# Shaping a minibinder against the thioesterase THEM4

The surface this minibinder covers on acyl-coenzyme A thioesterase THEM4, from Selenomonadales, combines an exposed β-strand edge, a neighboring helix that begins with two glycines, and the loops around them. The binder has 66 residues, and it meets this surface with one strand and two helices.

Target sequence, possibly one domain of the protein: MCFACGKHNPIGLKLEFHEEQDTYRTTFTAGPEHQGYDGIVHGGIVSTLLDEVMARYLYAKGHNAVTARLDVRFKKPTPIGEPLFITGKITGQRGNMVELNGTIELADGTVTAQAKATVAVLED

Starting binder: SDEFDENEVEVRIDFSKLGGTPEERAYDFFARVADAADRPWGGSPEEARRLAESFARRLARFWSRR

Modelled complex:
């Protein structure tokens, strides 16, 4: 069962992804159930969105993958109630370890958070 | 480039050092991220910890499949 899209998932991260020009992308508009401090998306949700876009990119390329390291830089508060544009990009690979960058941008291009991930590709 | 503004917060998580069970790993992740990311808000440490625990619990199942 998909935890992100089921009625038994009260947090409801229903993400649809698409690949565009060697990047993986999704959009998400957070509601009050995702906020930490008033009006601001909780840092755990921000980090989950970034990890998801990067890890799912490897799944889209046919790999079974697990995140080994995630570095998140919180640059500005991420607001609820408006579209967030979340992008992942592969930046390198050494053996079964893939390096990725992720960003969250507002509609006006403001970057609120960035991530770097090292993801292990399993069995391939 | 990776320019660092002094008002930015960076959280670094090595998944190999998280707890042993999938649930413990998810909780450790969310508690660490929420603690660091919430500090700039000026809220009380007790409220910040309570909120981090609540989100970690609610997101643990989402993360446990990773």
């Amino acid at each position: 069962m998909c935890f992100a899209c089921g009625k038994h998932n009260p947090i409801g991260l229903k993400l649809e992804f698409h690949e565009e020009q060697d990047t993986y992308r999704t959009t998400f508009t957070a509601g009050p159930e995702h906020q930490g401090y008033d009006g601001i998306v909780h840092g755990g949700i921000v980090s989950t969105l970034l990890d998801e876009v990067m890890a799912r990119y490897l799944y889209a390329k046919g790999h079974n993958a697990v995140t080994a390291r995630l570095d998140v830089r919180f640059k500005k508060p991420t607001p609820i109630g408006e579209p967030l544009f979340i992008t992942g990009k592969i930046t390198g690979q050494r053996g079964n370890m893939v390096e990725l960058n992720g960003t969250i941008e507002l509609a006006d291009g403001t970057v609120t958070a960035q991530a770097k991930a090292t993801v292990a590709v399993l069995e391939d | 480039s990776d320019e660092f503004d002094e008002n930015e917060v960076e959280v670094r998580i090595d998944f190999s050092k998280l707890g042993g069970t999938p649930e413990e790993r998810a909780y450790d992740f969310f508690a660490r991220v929420a603690d660091a990311a919430d500090r700039p808000w000026g809220g009380s440490p007790e409220e910040a910890r309570r909120l981090a625990e609540s989100f970690a619990r609610r997101l643990a199942r989402f993360w446990s499949r990773r």

At the outset, the binder's strand pairs with the target's through backbone hydrogen bonds to target A68, L70, V72 and F74. Its first helix lies across target G43, G44 and S47, and its second reaches from target H42 toward E52.

All structures here are computed, and each mutation's effect is inferred from a model's assessment of the interface, not measured. Mutations are always in the binder, and each variant is compared with the working design, the best so far.

## 1. F4D and F29I

Binder F4, in a loop, rests against target R73, while F29, in the first helix, touches target S47 and L70. Replacing both is predicted to impair binding. The model can no longer place the binder reliably. Losing two aromatic surfaces is a plausible cause, though their effects cannot be separated.

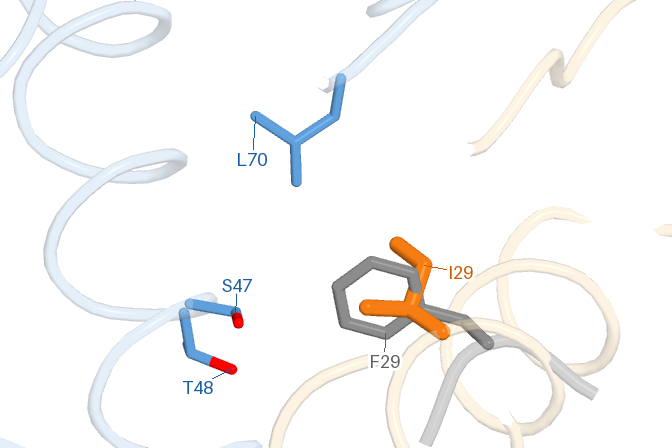
F29I near target S47, T48 and L70, with the old side chain gray, the new one orange and target residues blue. The close-ups each come from a single predicted structure, whose polar contacts are dashed; some don't hold up in repeat predictions, and the text doesn't count them.

## 2. F30D and V33S

Both positions lie in the first helix: F30 covers target G44, and V33 meets target G43, G44 and F74. The result is a large predicted loss, with no dependable binding arrangement. Glycines leave a flat patch that nonpolar side chains can cover closely, and aspartate and serine would probably pay heavily for leaving water to sit there.

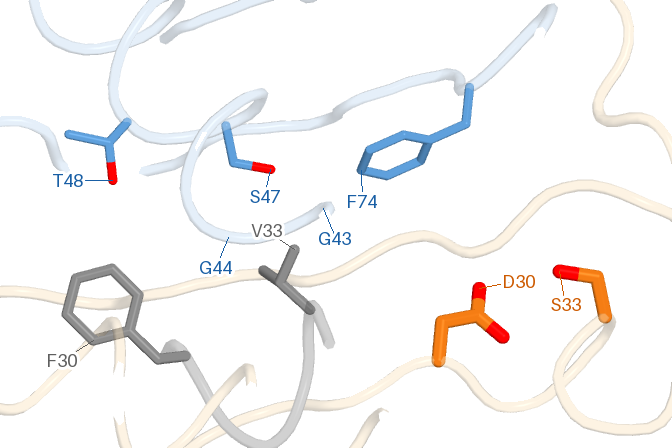
F30D and V33S, laid onto the earlier design's pose, near target G43, G44 and F74.

## 3. G43M and R61H

The binder's own G43, in a loop, has no consistent target contact, and R61, in the second helix, leans on target F3. Predicted binding is stronger, and this variant becomes the working design.

M43 now lies against target G36 and Y37, and its backbone hydrogen-bonds to Y37. Binder D38 gains a hydrogen bond to the backbone of target G43, while H61 only grazes target F3. The added loop contacts offer an appealing explanation, but either mutation could be responsible.

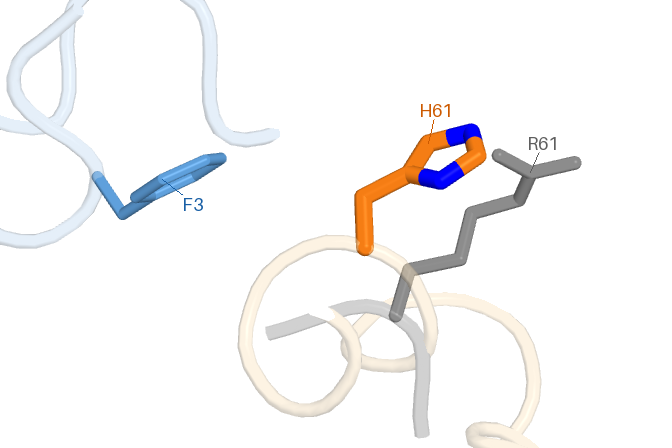
R61H beside target F3.

## 4. R65V

Near the end of the second helix, R65 sits close to another positive charge, target R56. Valine leaves predicted binding about the same, so it is not adopted. V65 removes the like-charge pairing and touches target F3, but neither change appears to matter much.

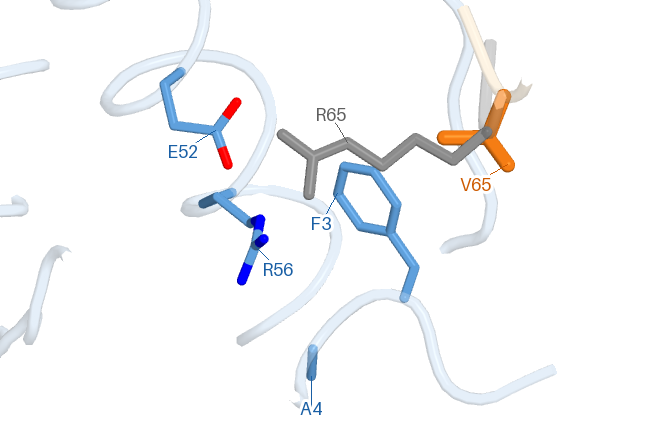
R65V with target F3, A4, E52 and R56.

## 5. D14E

D14, in the binder's strand, just brushes target A68. The model sees essentially no change, and the working design keeps aspartate. E14 skims target A68 and R69, as might be expected of a similar acid at the margin. Elsewhere, binder F62 gains contact with target A4, and binder E8 loses its salt bridge to target R73.

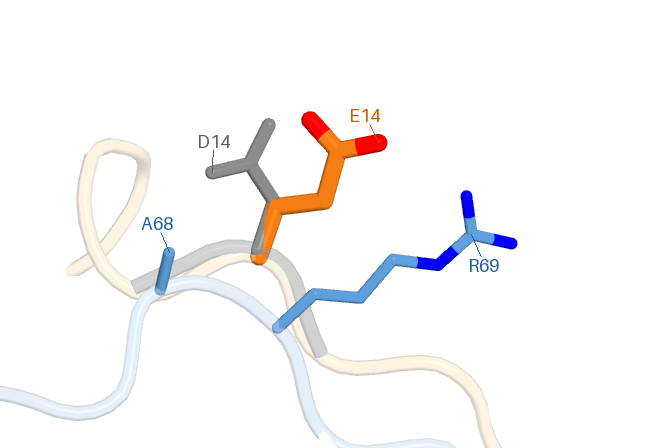
D14E near target A68 and R69.

## 6. F4W and D14S

F4 lies against target R73, and D14 makes only glancing contact with target A68. This variant is a poorer predicted binder. W4 settles against target K75 and K76 instead, while S14 remains peripheral. The larger ring may fit less well beside R73, although the serine could also contribute.

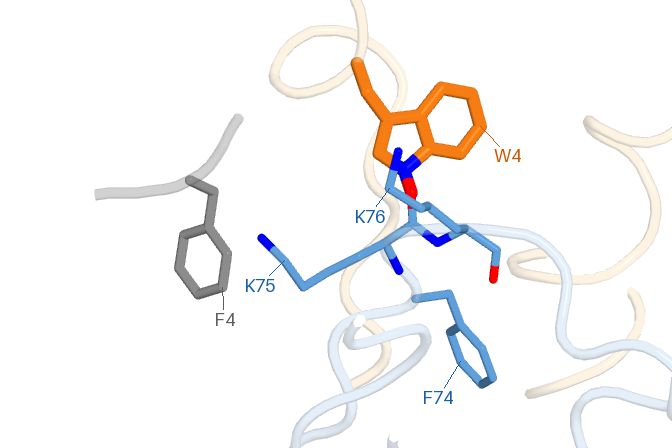
F4W near target F74, K75 and K76, with the old binder laid onto the new pose.

## 7. F15D and G42L

Just past the strand, F15 contacts target T67, A68 and L70 and shares a backbone hydrogen bond with A68. The backbone of loop residue G42 bonds to target Y37. With both replaced, the design is far less likely to bind, by the model, which finds no convincing placement for it.

Aspartate puts a charge where a ring covered nonpolar atoms, and leucine may disfavor a loop shape that glycine allows. Either could be enough.

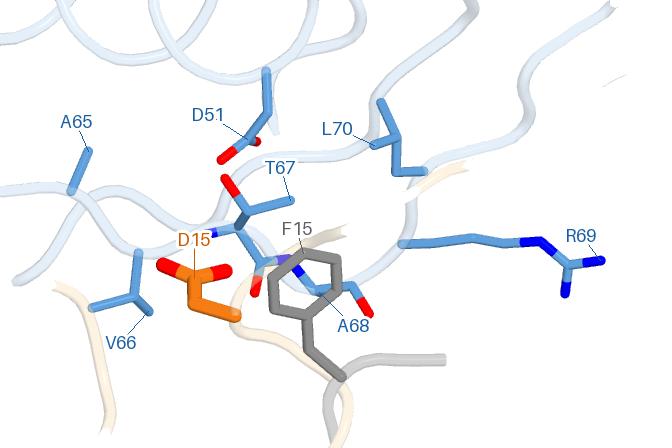
F15D, laid onto the earlier design's pose, near target T67, A68, R69 and L70.

## 8. V9L and F62L

Strand residue V9 pairs with target F74 through its backbone, and F62, in the second helix, contacts target F3, T48 and E52. The pair brings a predicted gain, and both leucines join the working design.

L9 keeps the backbone bond and adds nonpolar contact with target F74, while binder V11 gains contact with target V72. L62 only lightly touches target L13, T48 and E52, and binder W41 eases away from target Y37. A snugger strand may explain the gain, though neither mutation is tested alone.

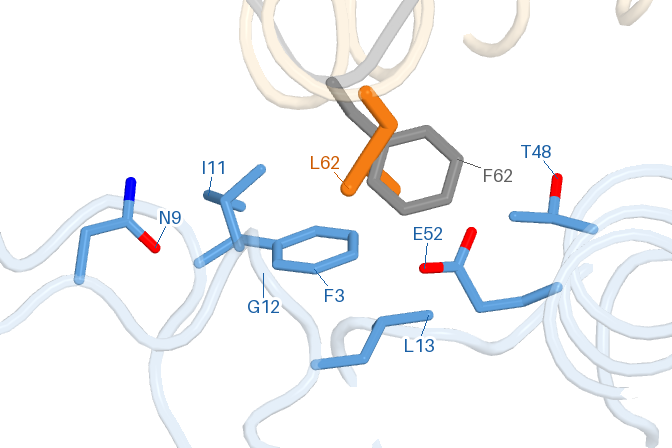
F62L among target F3, L13, T48 and E52.

## 9. L9A and F30Y

L9 both bonds to and lies against target F74, while F30 covers target G44 and I45. Predicted binding weakens, so neither mutation stays.

A9 retains both kinds of contact, albeit with a smaller side chain. Y30 gains a hydrogen bond to target T48 but loses I45. The new bond may not make up for the reduced nonpolar coverage.

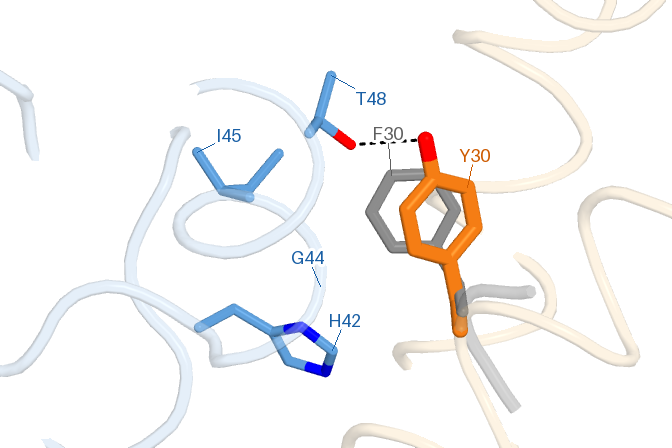
F30Y with target H42, G44, I45 and T48.

## 10. F29I and R58T

F29 sits against target S47 and L70, and R58, in the second helix, lies along target I11. The model predicts a large loss and cannot settle on a trustworthy complex.

Both variants containing I29 behave this way structurally, which suggests that isoleucine substitutes poorly for the ring. Threonine also has less reach than arginine, and both newcomers are β-branched, which helices tend to disfavor.

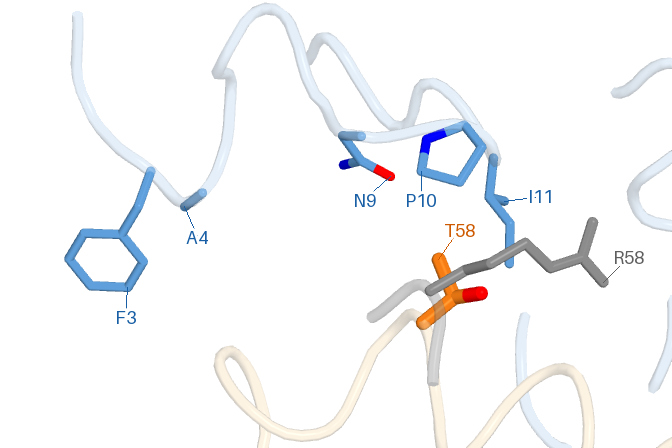
R58T near target F3, N9, P10 and I11.

## 11. S16L

S16, in the loop after the strand, scarcely reaches target A68. Leucine here is a predicted loss. L16 makes no closer contact, and although binder R12 now touches target R69, the contacts do not explain the decline.

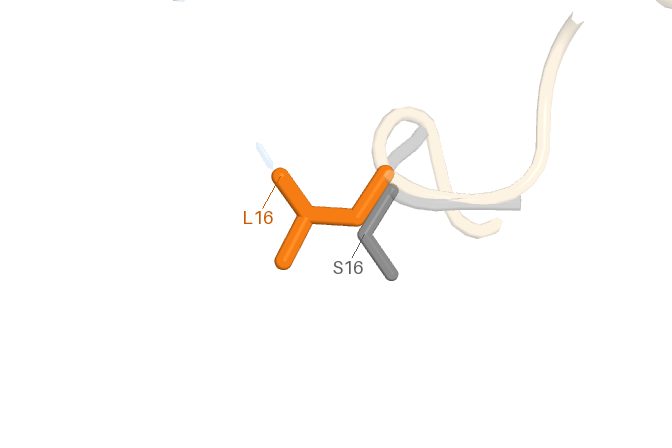
S16L, with no target residue close enough to be drawn.

## 12. L51V and L59D

In the second helix, L51 meets target G36 and H42, and L59 meets target I11. This variant is a much poorer predicted binder.

The shorter V51 keeps H42 but loses G36, and D59 places a charge against nonpolar I11. Both changes are plausibly costly. Binder D14 gains a salt bridge to target R69, while binder V11 loses contact with target V72.

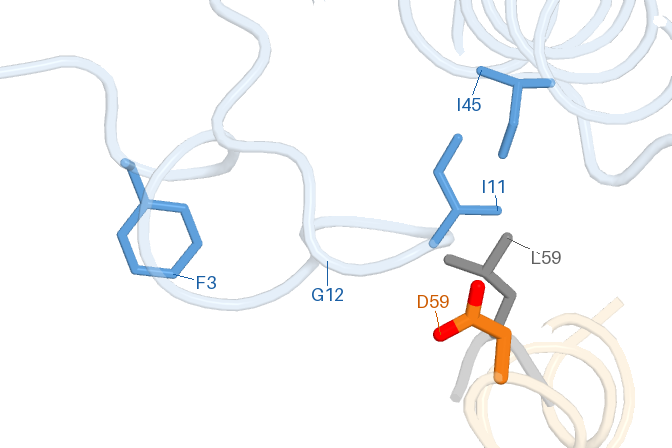
L59D near target F3, I11, G12 and I45.

## 13. E10K and L59E

Strand residue E10 forms a salt bridge with target R73, and L59 rests on target I11. Together, the mutations are predicted to impair binding.

K10 still touches R73, but without the charge attraction. E59 stays against I11 and hydrogen-bonds to its backbone, which may partly offset having an acid there. Binder R58 loses contact with I11, while binder R12 gains contact with target R69 and a salt bridge to target D71.

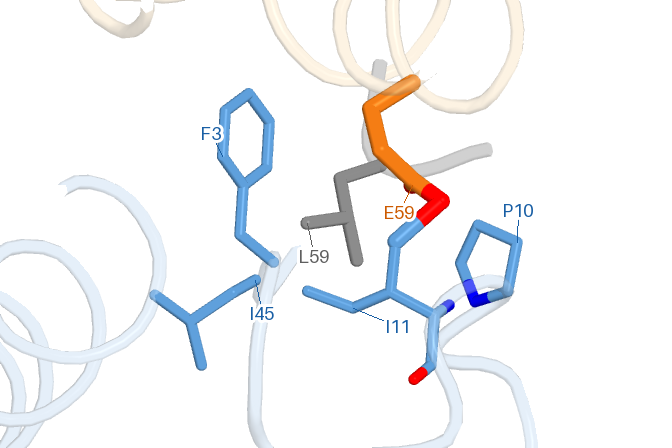
L59E with target F3, P10, I11 and I45.

## 14. L59R

The leucine against target I11 now changes on its own. Predicted binding is far weaker. R59 finds no lasting target contact, binder V11 loses target V72, and the salt bridge from binder R65 to target E52 disappears.

Taken with the aspartate and glutamate variants, this suggests that position 59 favors a nonpolar side chain over either charge.

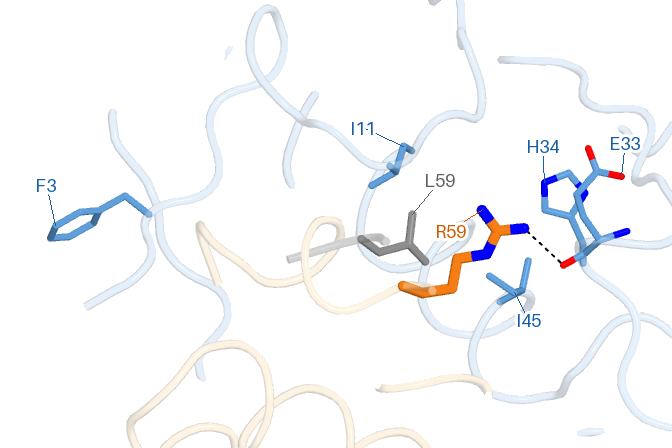
L59R near target F3, I11, H34 and I45.

## 15. F29L and R65S

F29 contacts target S47 and L70, while R65 forms a salt bridge with target E52 and lies near target R56. A large predicted loss follows.

L29 makes no consistent target contact, and S65 only skims target A65 and V66. Binder W63 gains target T48 and D51, R12 bridges to target D71, and V11 loses target V72. Since valine was tolerated at 65 in an earlier design, suspicion falls on the missing F29 ring, without proof.

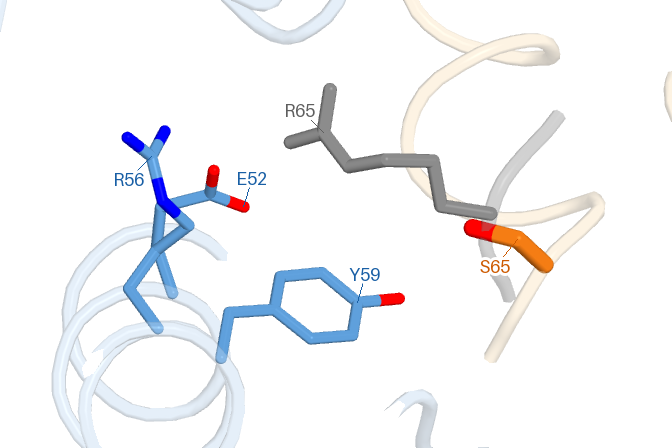
R65S near target E52, R56 and Y59.

## 16. H61M

In the working design, H61 has no regular contact with the target. With methionine there, the design is much less likely to bind, by the model.

M61 does not engage the target either. Binder F30 gains target H42, but the binder's V11 contact with target V72 and R65 bridge to target E52 are lost. The effect seems indirect, and its cause is unclear.

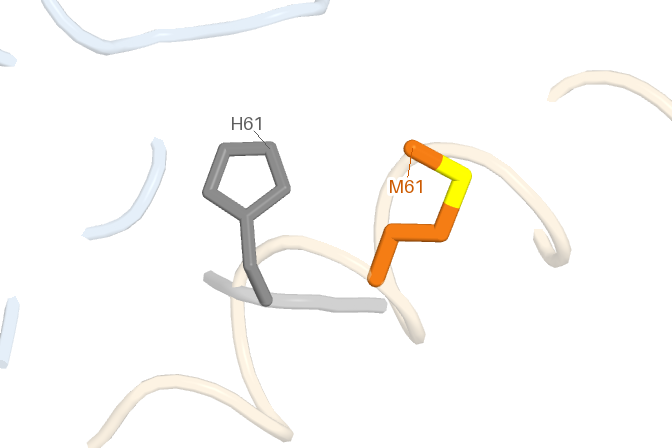
H61M, with the old binder laid onto the new pose and no target residue close enough to be drawn.

## 17. S16E and H61R

S16 only brushes target A68, and H61 stands clear of the target. The pair is predicted to impair binding severely.

E16 and R61 remain just as detached. Binder R12 gains target R69 and D38 hydrogen-bonds to target H42, while V11 again loses target V72. Both positions are sensitive to single mutations, but their direct contacts do not reveal why.

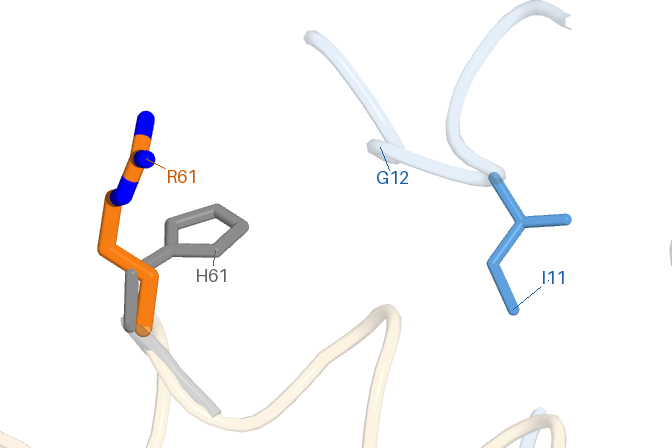
H61R near target I11 and G12.

## 18. W41H

Loop residue W41 makes only faint contact with target Y37. Histidine gives a better predicted binder and is carried forward.

H41 sits properly against Y37, although binder V11 loses contact with target F74. The smaller ring probably fits more easily beside the tyrosine.

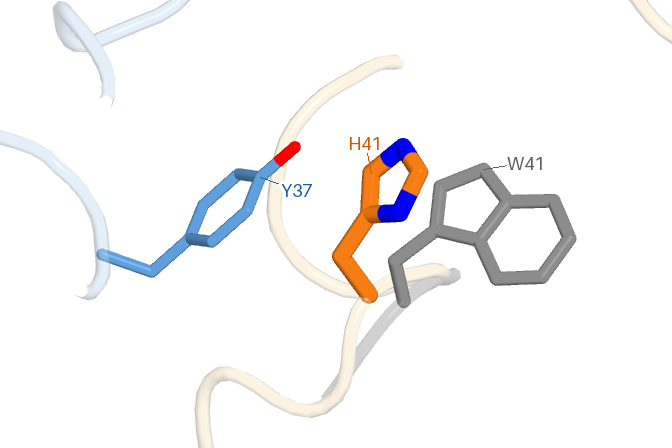
W41H beside target Y37.

## What this target wants

The best design overall is variant 18, which carries V9L, W41H, G43M, R61H and F62L. Its predicted binding is far stronger than the starting design's, and the model is confident in its interface.

Final binder: SDEFDENELEVRIDFSKLGGTPEERAYDFFARVADAADRPHGMSPEEARRLAESFARRLAHLWSRR

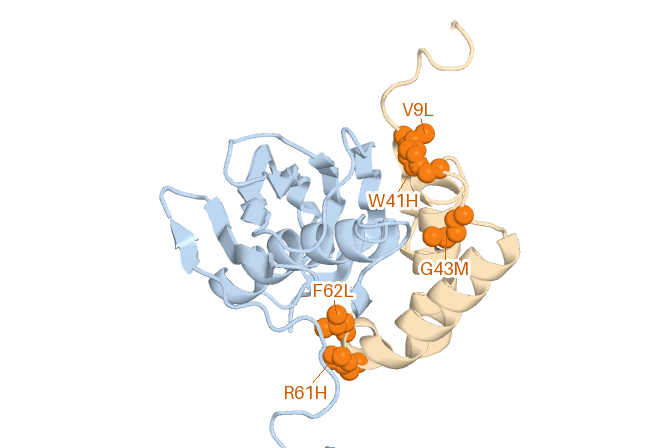
The final complex, with the target pale blue, the binder pale orange and side chains that differ from the start shown as orange spheres.

The predictions favor a binder that pairs with the target's strand edge. Binder L9, V11, I13 and F15 make backbone hydrogen bonds to target F74, V72, L70 and A68, respectively, with the F15 ring covering target T67 through L70.

In the first helix, they favor phenylalanines at 29 and 30 and a nonpolar residue such as valine at 33, covering target G43, G44, I45, S47 and L70. That evidence comes from paired mutations. In the second helix, binder L51 and F55 supply nonpolar surface around target H42, and leucine is preferred at 59.

The target's G36–Y37 loop suits a compact histidine at binder position 41 and accommodates methionine at 43. Polar contacts complete the modelled interface: binder D38 and R58 bond to the backbones of target G43 and E33, while binder E8 bridges to target K75, and R66 to target D51 and E52.

The predictions discourage charge at binder positions 15, 30 and 59, and aliphatic replacements for F29. They also favor keeping S16 and H61, where substitutions bring predicted losses despite little or no contact with the target.